# Mutations in a minibinder against a TNase-like domain

The target is a TNase-like domain-containing protein from Cyanophyceae.

Target sequence: MCGIDAPELDQPLGYESRDFARSLVAAAGNNIILMPIEKDRYGRTVAEVFVVLKDGQEQSLQEELLKSGLAYVYQRYISGCFNAESMKEAEAIAVSKRIGVWSGNHEKPWDYRKRKR

Starting binder sequence: QRPYLEIYLNPPPEPAAEAGEPPPEGNYLARLEPENFTEASRREYARSGRVEVELVMDDGAPVTATLRRVQ

Backbone model:
Amino acid sequence: MCGIDAPELDQPLGYESRDFARSLVAAAGNNIILMPIEKDRYGRTVAEVFVVLKDGQEQSLQEELLKSGLAYVYQRYISGCFNAESMKEAEAIAVSKRIGVWSGNHEKPWDYRKRKR
Amino acid sequence: QRPYLEIYLNPPPEPAAEAGEPPPEGNYLARLEPENFTEASRREYARSGRVEVELVMDDGAPVTATLRRVQ
């Protein structure tokens, strides 16, 4: 997903982040929009993901994860995302409220991945 | 057979180019299987920039996805 970095599954809040994303998809009737942006250096598709609400509004999954403190902005890739500004604002909300990964002491997922090597 | 597309909540790790180490698995959410992205669907996506496909969530649940090409 474009511009975010959630905890790994074996980090604190890793399962909570996935469960939240899954719950938003289910609440939207299992209906999403994928907007492929580019391929990464491994040929993987970088995309923005939206859920479609009952009134037809599109809700960014990345913004909802960030606002709930269940992911971080990933600065390396954020500039290529259509919603980059809204995503930064969503993260700032979670920071100001000290929720999720901003509550207590949490290791950044990019540091965790380097340490686990 | 690998999925055509995998959706993760985090970016892929930097691989050690020479080491051949397996990457960390990441925080996996959903996939598009090859049988669910047919030749007809690929042609439609190329033609119109939009196609409806079925994804499989990490728990096996089906999800309807609209692929929409960036303009």

Every structure and effect reported here is computed, not measured, and rests on a prediction model's assessment of the interface.

## The long loop and the helix-facing turn

The first variant carries P11Y and D58Y. In the binder's long loop, Pro11 rests on target Asp5, Tyr74 and Tyr77, while binder Asp58 forms a salt bridge with Arg18 on a target helix. The pair is expected to help and becomes the running best. Tyr11 keeps both aromatic neighbors, adds target Ile4 and hydrogen-bonds to the Gly3 backbone. Tyr58 lies against target Arg18 and Arg22 and hydrogen-bonds to Asp19. Both tyrosines plausibly combine broader packing with a polar anchor, though their contributions cannot be separated.

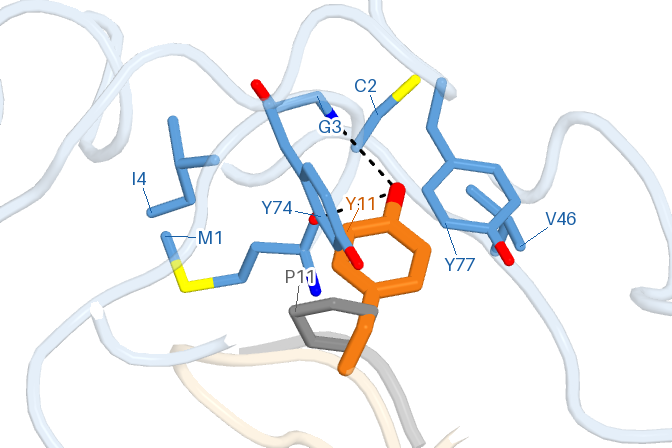
P11Y near target Gly3, Ile4, Tyr74 and Tyr77, with the old side chain gray, the new one orange and target residues blue. In every panel, a dashed line is a polar contact in that particular model; the text counts only contacts that most of the models share.

M57P and Y58E replace binder Met57, which touches target Arg22, and the new tyrosine beside it. This variant is expected to hurt greatly. Pro57 has no stable contact, and although Glu58 forms salt bridges with target Arg18 and Arg22, the bond to Asp19 is gone. Proline may distort its strand, or charge pairing may be a poor substitute for the ring.

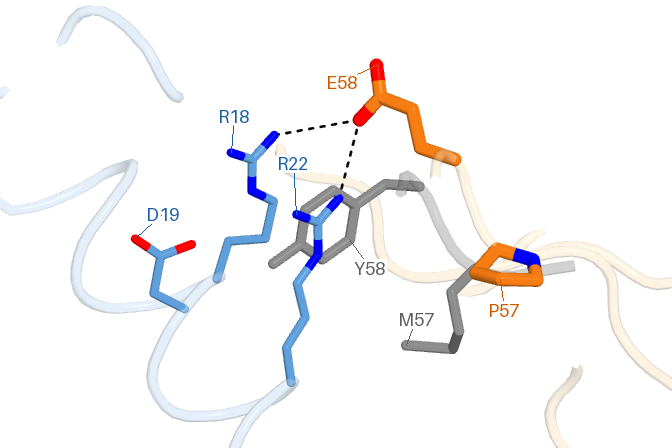
Y58E and M57P with target Arg18, Asp19 and Arg22.

Binder Leu5 contacts target Leu34 and Thr45, and binder Gly26 grazes target Glu8 and Leu9. Mutating them with L5A and G26D is expected to hurt. Ala5 scarcely reaches Thr45, while Asp26 gains a salt bridge with target Arg44 but sits close to the negative Glu8. Lost packing and charge repulsion are both plausible costs.

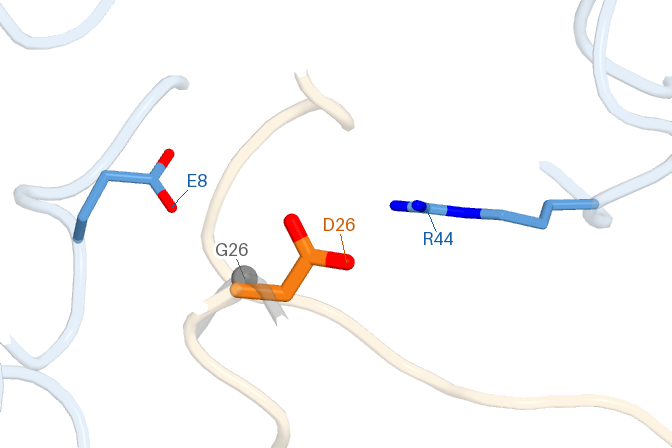
G26D with target Glu8 and Arg44.

## The paired strands and neighboring loops

A61R and A65V fall in the binder's fourth strand, where Ala61 brushes target Arg22 and Ala65 sits against target Ile32. Together they are expected to hurt severely. The binder can no longer be placed with confidence, so new contacts are unknown. Arg61 might repel Arg22, or the branched valine might crowd the strand pairing.

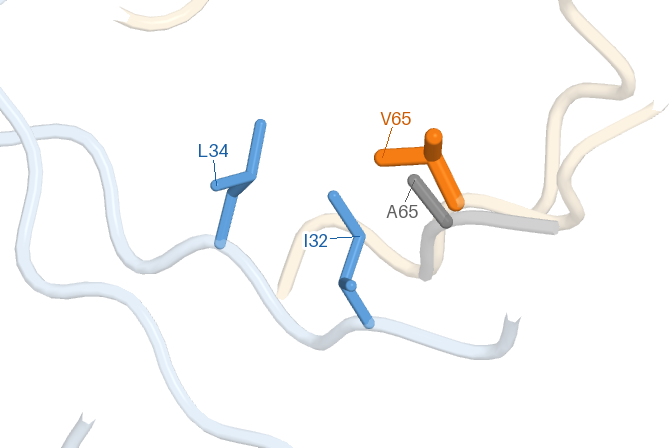
A65V with target Ile32 and Leu34.

The next variant combines Y8F and L67M. Binder Tyr8 pairs through its backbone with target Met1, and binder Leu67 leans on target Leu34. No appreciable change is expected, and neither mutation is kept. Both contacts survive, and Phe8 also touches target Arg44, suggesting that side chains of similar size and character serve equally well.

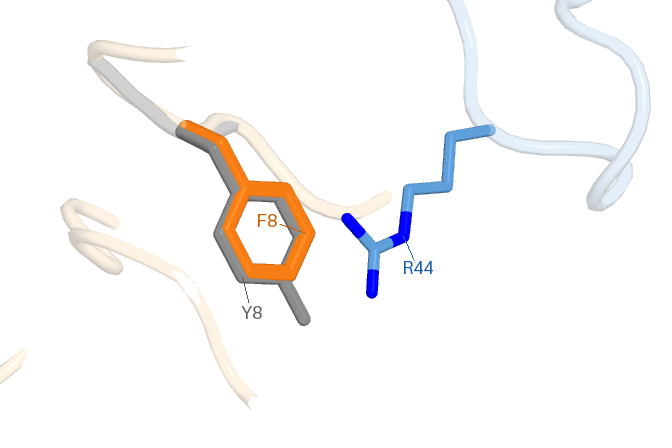
Y8F beside target Arg44.

P13W alters a binder proline that lies against target Arg113, and T66I alters a residue whose backbone pairs with target Ile32 and Leu34. The combination is expected to hurt. Trp13 instead hydrogen-bonds to target Asp40 and contacts Tyr42 and Arg44, while Ile66 holds no consistent contact. The bulky ring may rearrange the loop at the expense of strand pairing, but this variant cannot assign the cause.

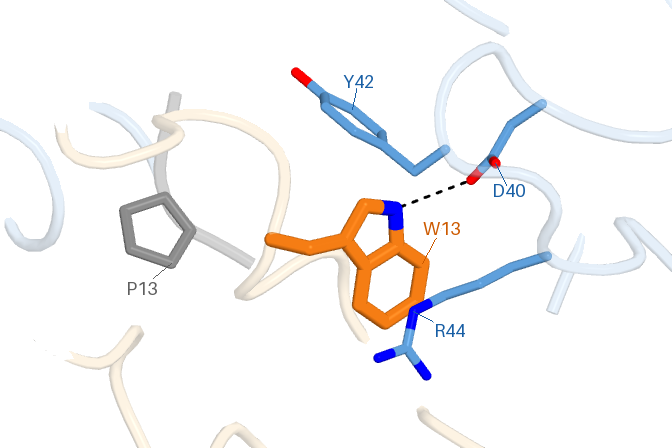
P13W with target Asp40, Tyr42 and Arg44, the old binder overlaid on the new pose.

Binder Ile7 nestles against target Met1 and Leu34, and binder Tyr58 engages target Arg18, Asp19 and Arg22. The variant with I7S and Y58L is expected to hurt badly. Neither new residue keeps a stable contact, the binder shifts, and its Tyr8 loses the backbone bond to Met1. Removing a hydrophobic anchor and an aromatic one at once probably leaves too little to hold the original placement.

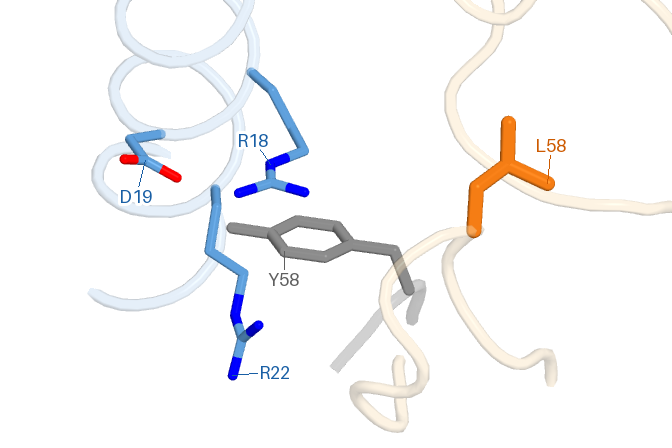
Y58L with target Arg18, Asp19 and Arg22.

L9I and V70E change two hydrophobic binder residues: Leu9 sits among target Met1, Ala6, Ser17 and Leu65, and Val70 meets target Met35 and Phe82. They are expected neither to help nor to hurt and are not carried forward. Ile9 retains its neighbors and adds target Arg18. Glu70 keeps the valine's contacts, perhaps through the nonpolar part of its side chain.

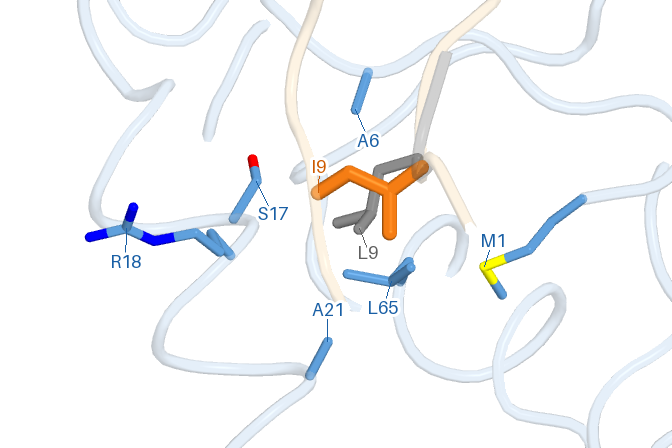
L9I among target Met1, Ala6, Ser17, Arg18, Ala21 and Leu65.

Two glutamates enter with N27E and L67E. Binder Asn27 hydrogen-bonds to the backbone of target Pro7 and Gly14 and touches target Leu9, while binder Leu67 covers target Leu34. These mutations are expected to hurt substantially. Glu27 keeps only the Leu9 contact, and Glu67 moves to target Pro36. Glutamate cannot donate hydrogen bonds as an amide does and matches a leucine surface poorly, so either change could explain the loss.

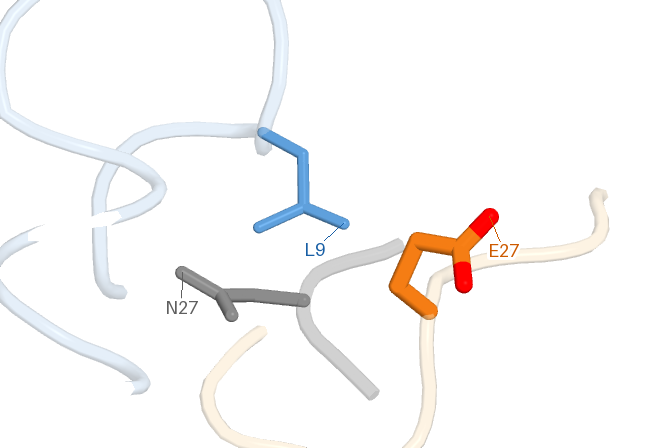
N27E with target Leu9, the old binder overlaid on the new pose.

Y28L and T66P replace binder Tyr28, which only skims target Arg18, and Thr66, the backbone partner of target Ile32 and Leu34. The variant is expected to hurt greatly, and no reliable placement emerges. Proline lacks the amide hydrogen used in strand pairing, which offers a likely explanation, although Y28L may contribute.

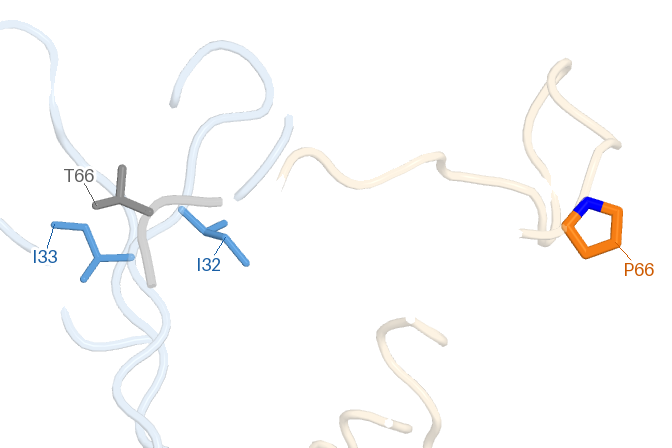
T66P with target Ile32 and Ile33, the variant overlaid on the earlier design's pose.

Binder Met57 touches target Arg22, while binder Arg68 lies across target Ile33 and Met35 and forms a salt bridge with Glu58. Introducing M57S and R68Y is expected to hurt. Ser57 gains a hydrogen bond to Arg22. Tyr68 keeps Ile33 and the backbone bond to target Leu34 but loses Met35 and Glu58, which may outweigh that gain.

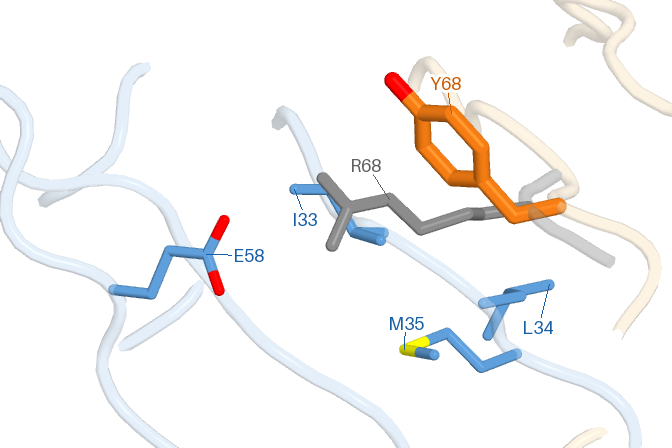
R68Y with target Ile33, Leu34, Met35 and Glu58.

## The interface rim and the hydrophobic contacts

P15G and A61T act where contact is light: binder Pro15 grazes target Arg41, Tyr42 and Arg117, and binder Ala61 grazes target Arg22. This variant is expected to help, and it becomes the running best. Thr61 hydrogen-bonds to Arg22. Gly15 hardly meets the target, but binder Pro12, Pro13 and Ala17 gain contacts with target Asp40, Arg117 and Arg41, respectively, while binder Glu14 gives up its salt bridge with Arg41. The benefit may come from the new hydrogen bond, a more flexible loop, or both.

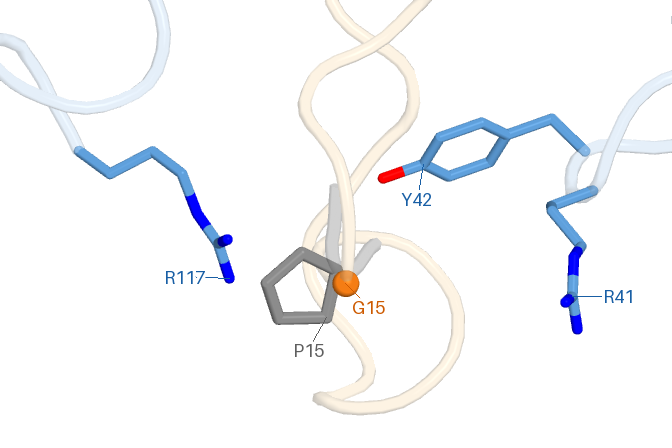
P15G with target Arg41, Tyr42 and Arg117.

F37M changes a binder residue with no stable target contact, and T66I revisits the partner of target Ile32 and Leu34. The expected effect is negligible, so the running best stands. Met37 also makes no lasting contact, and Ile66 here preserves the backbone pairing. Isoleucine therefore seems compatible with the strand, which casts suspicion on P13W in the earlier combination.

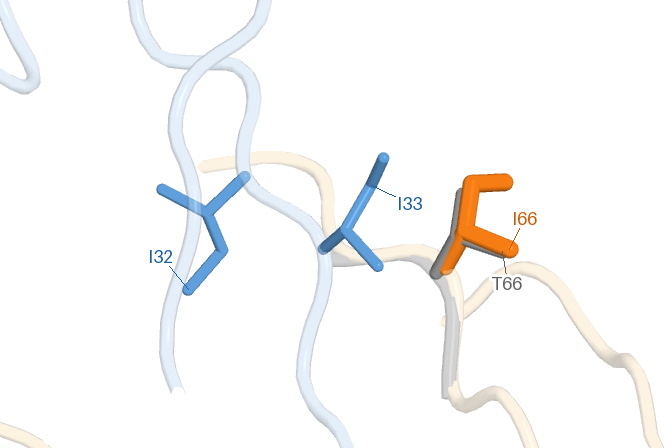
T66I with target Ile32 and Ile33.

L9F and Y58F introduce two phenylalanines. Binder Leu9 now contacts target Met1, Ser17 and Arg18, and binder Tyr58 still engages target Arg18, Asp19 and Arg22. The pair is expected to hurt. Phe9 reaches target Ala21 and Leu65, but neighboring binder Asn10 loses its hydrogen bond to target Glu8 while gaining one to Asp5. Phe58 keeps the arginines but cannot bond to Asp19. A crowded loop or the missing hydroxyl could be responsible.

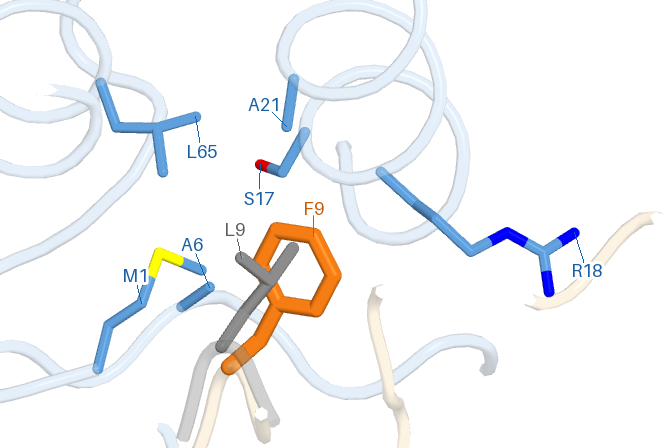
L9F among target Met1, Ala6, Ser17, Arg18, Ala21 and Leu65.

In the running best, binder Leu5 only lightly meets target Leu34 and Thr45, and binder Thr66 pairs with the target strand. L5V with T66I is expected to hurt. Val5 rests on Thr45 and Ile66 stays paired, so these contacts do not explain the result. More distant losses, between binder Pro12 and target Asp40 and between binder Glu18 and target Arg41, may point to an indirect effect.

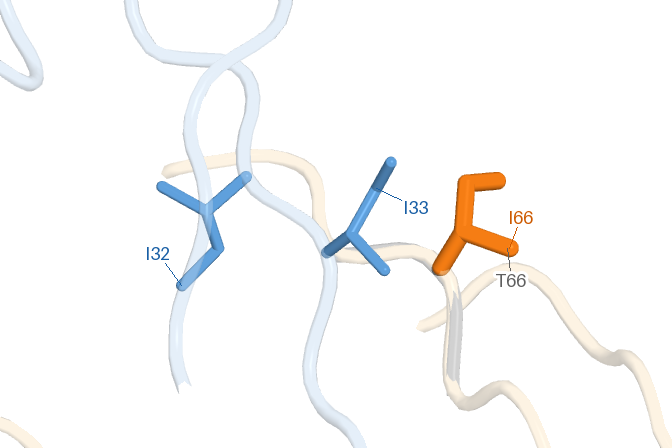
T66I beside target Ile32 and Ile33.

Y8L and V70G shrink binder Tyr8, whose ring now lies on target Arg44, and binder Val70, which contacts target Met35 and Phe82. These mutations are expected to hurt. Leu8 retains its backbone bond to target Met1 but loses Arg44, and Gly70 makes only glancing contact. Since Phe8 and Glu70 are tolerated in earlier variants, lost packing at either position is a likely cause.

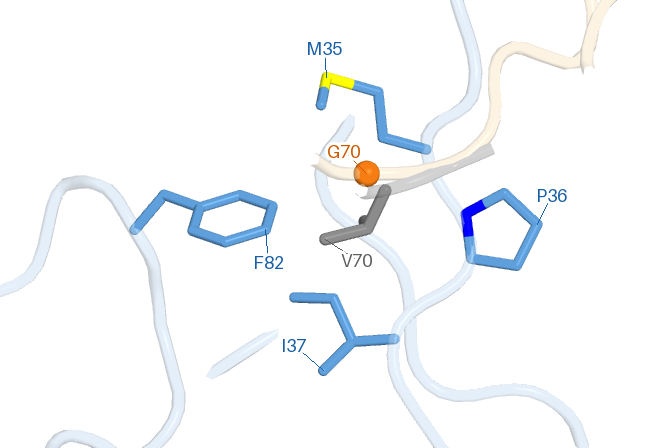
V70G with target Met35, Pro36, Ile37 and Phe82.

E25P and T66I replace binder Glu25, which has no consistent target contact, and the strand-pairing Thr66. Essentially no change is expected, and the mutations are not kept. Pro25 likewise forms no stable contact, and Ile66 still pairs with target Ile32 and Leu34, consistent with a position that works mainly through its backbone.

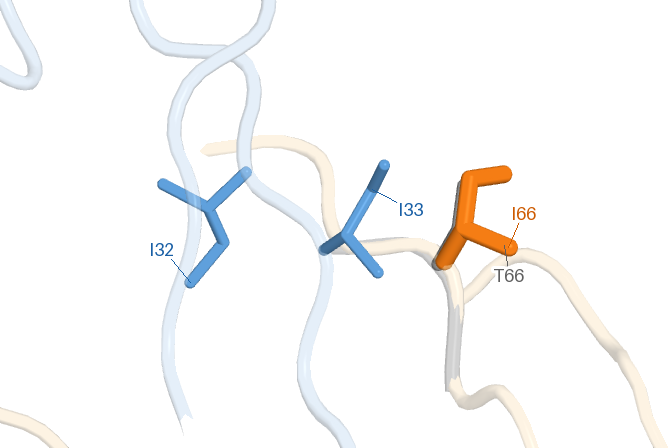
T66I near target Ile32 and Ile33.

## The whole interface

The best design overall carries P11Y, P15G, D58Y and A61T. It is predicted to bind better than the starting design, and its interface is modelled with confidence.

Final binder sequence: QRPYLEIYLNYPPEGAAEAGEPPPEGNYLARLEPENFTEASRREYARSGRVEVELVMYDGTPVTATLRRVQ

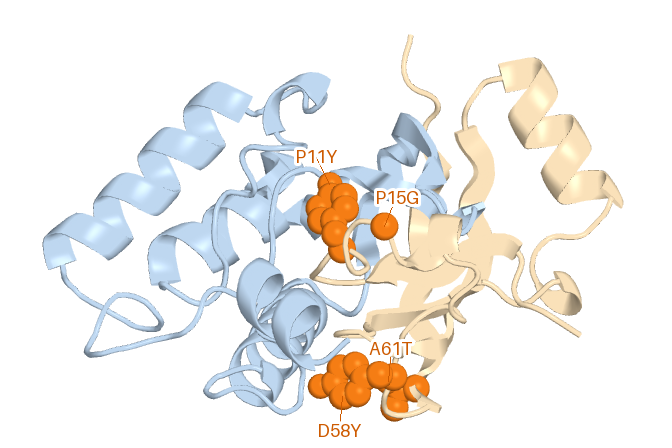
The final complex, with the target pale blue, the binder pale orange and side chains that differ from the start as orange spheres.

The predictions favor a binder whose backbone pairs with the target in two places: positions 8 and 9 with target Met1 and Ala6, and positions 64, 66 and 68 with target Asn30, Ile32 and Leu34. Around these, they favor hydrophobic binder residues at 7 and 67, leucine at 5, an aromatic ring at 8, and leucine or isoleucine at 9. Position 70 appears to need a side chain that reaches target Met35 and Phe82.

The favored polar contacts come from binder Tyr11 and Asn27 to the target backbone, Tyr58 and Thr61 to the target helix, and Arg68 to target Glu58. Glycine suits binder position 15, at least alongside Thr61.

Because mutations come in pairs, the warnings are inferences. The predictions argue against proline at binder strand positions 57 and 66, acidic residues at 26, 27 and 67, and smaller side chains at 5, 7 and 8. They also disfavor bulky rings at 9 and 13, Arg61 combined with Val65, and replacing Tyr58 or Arg68.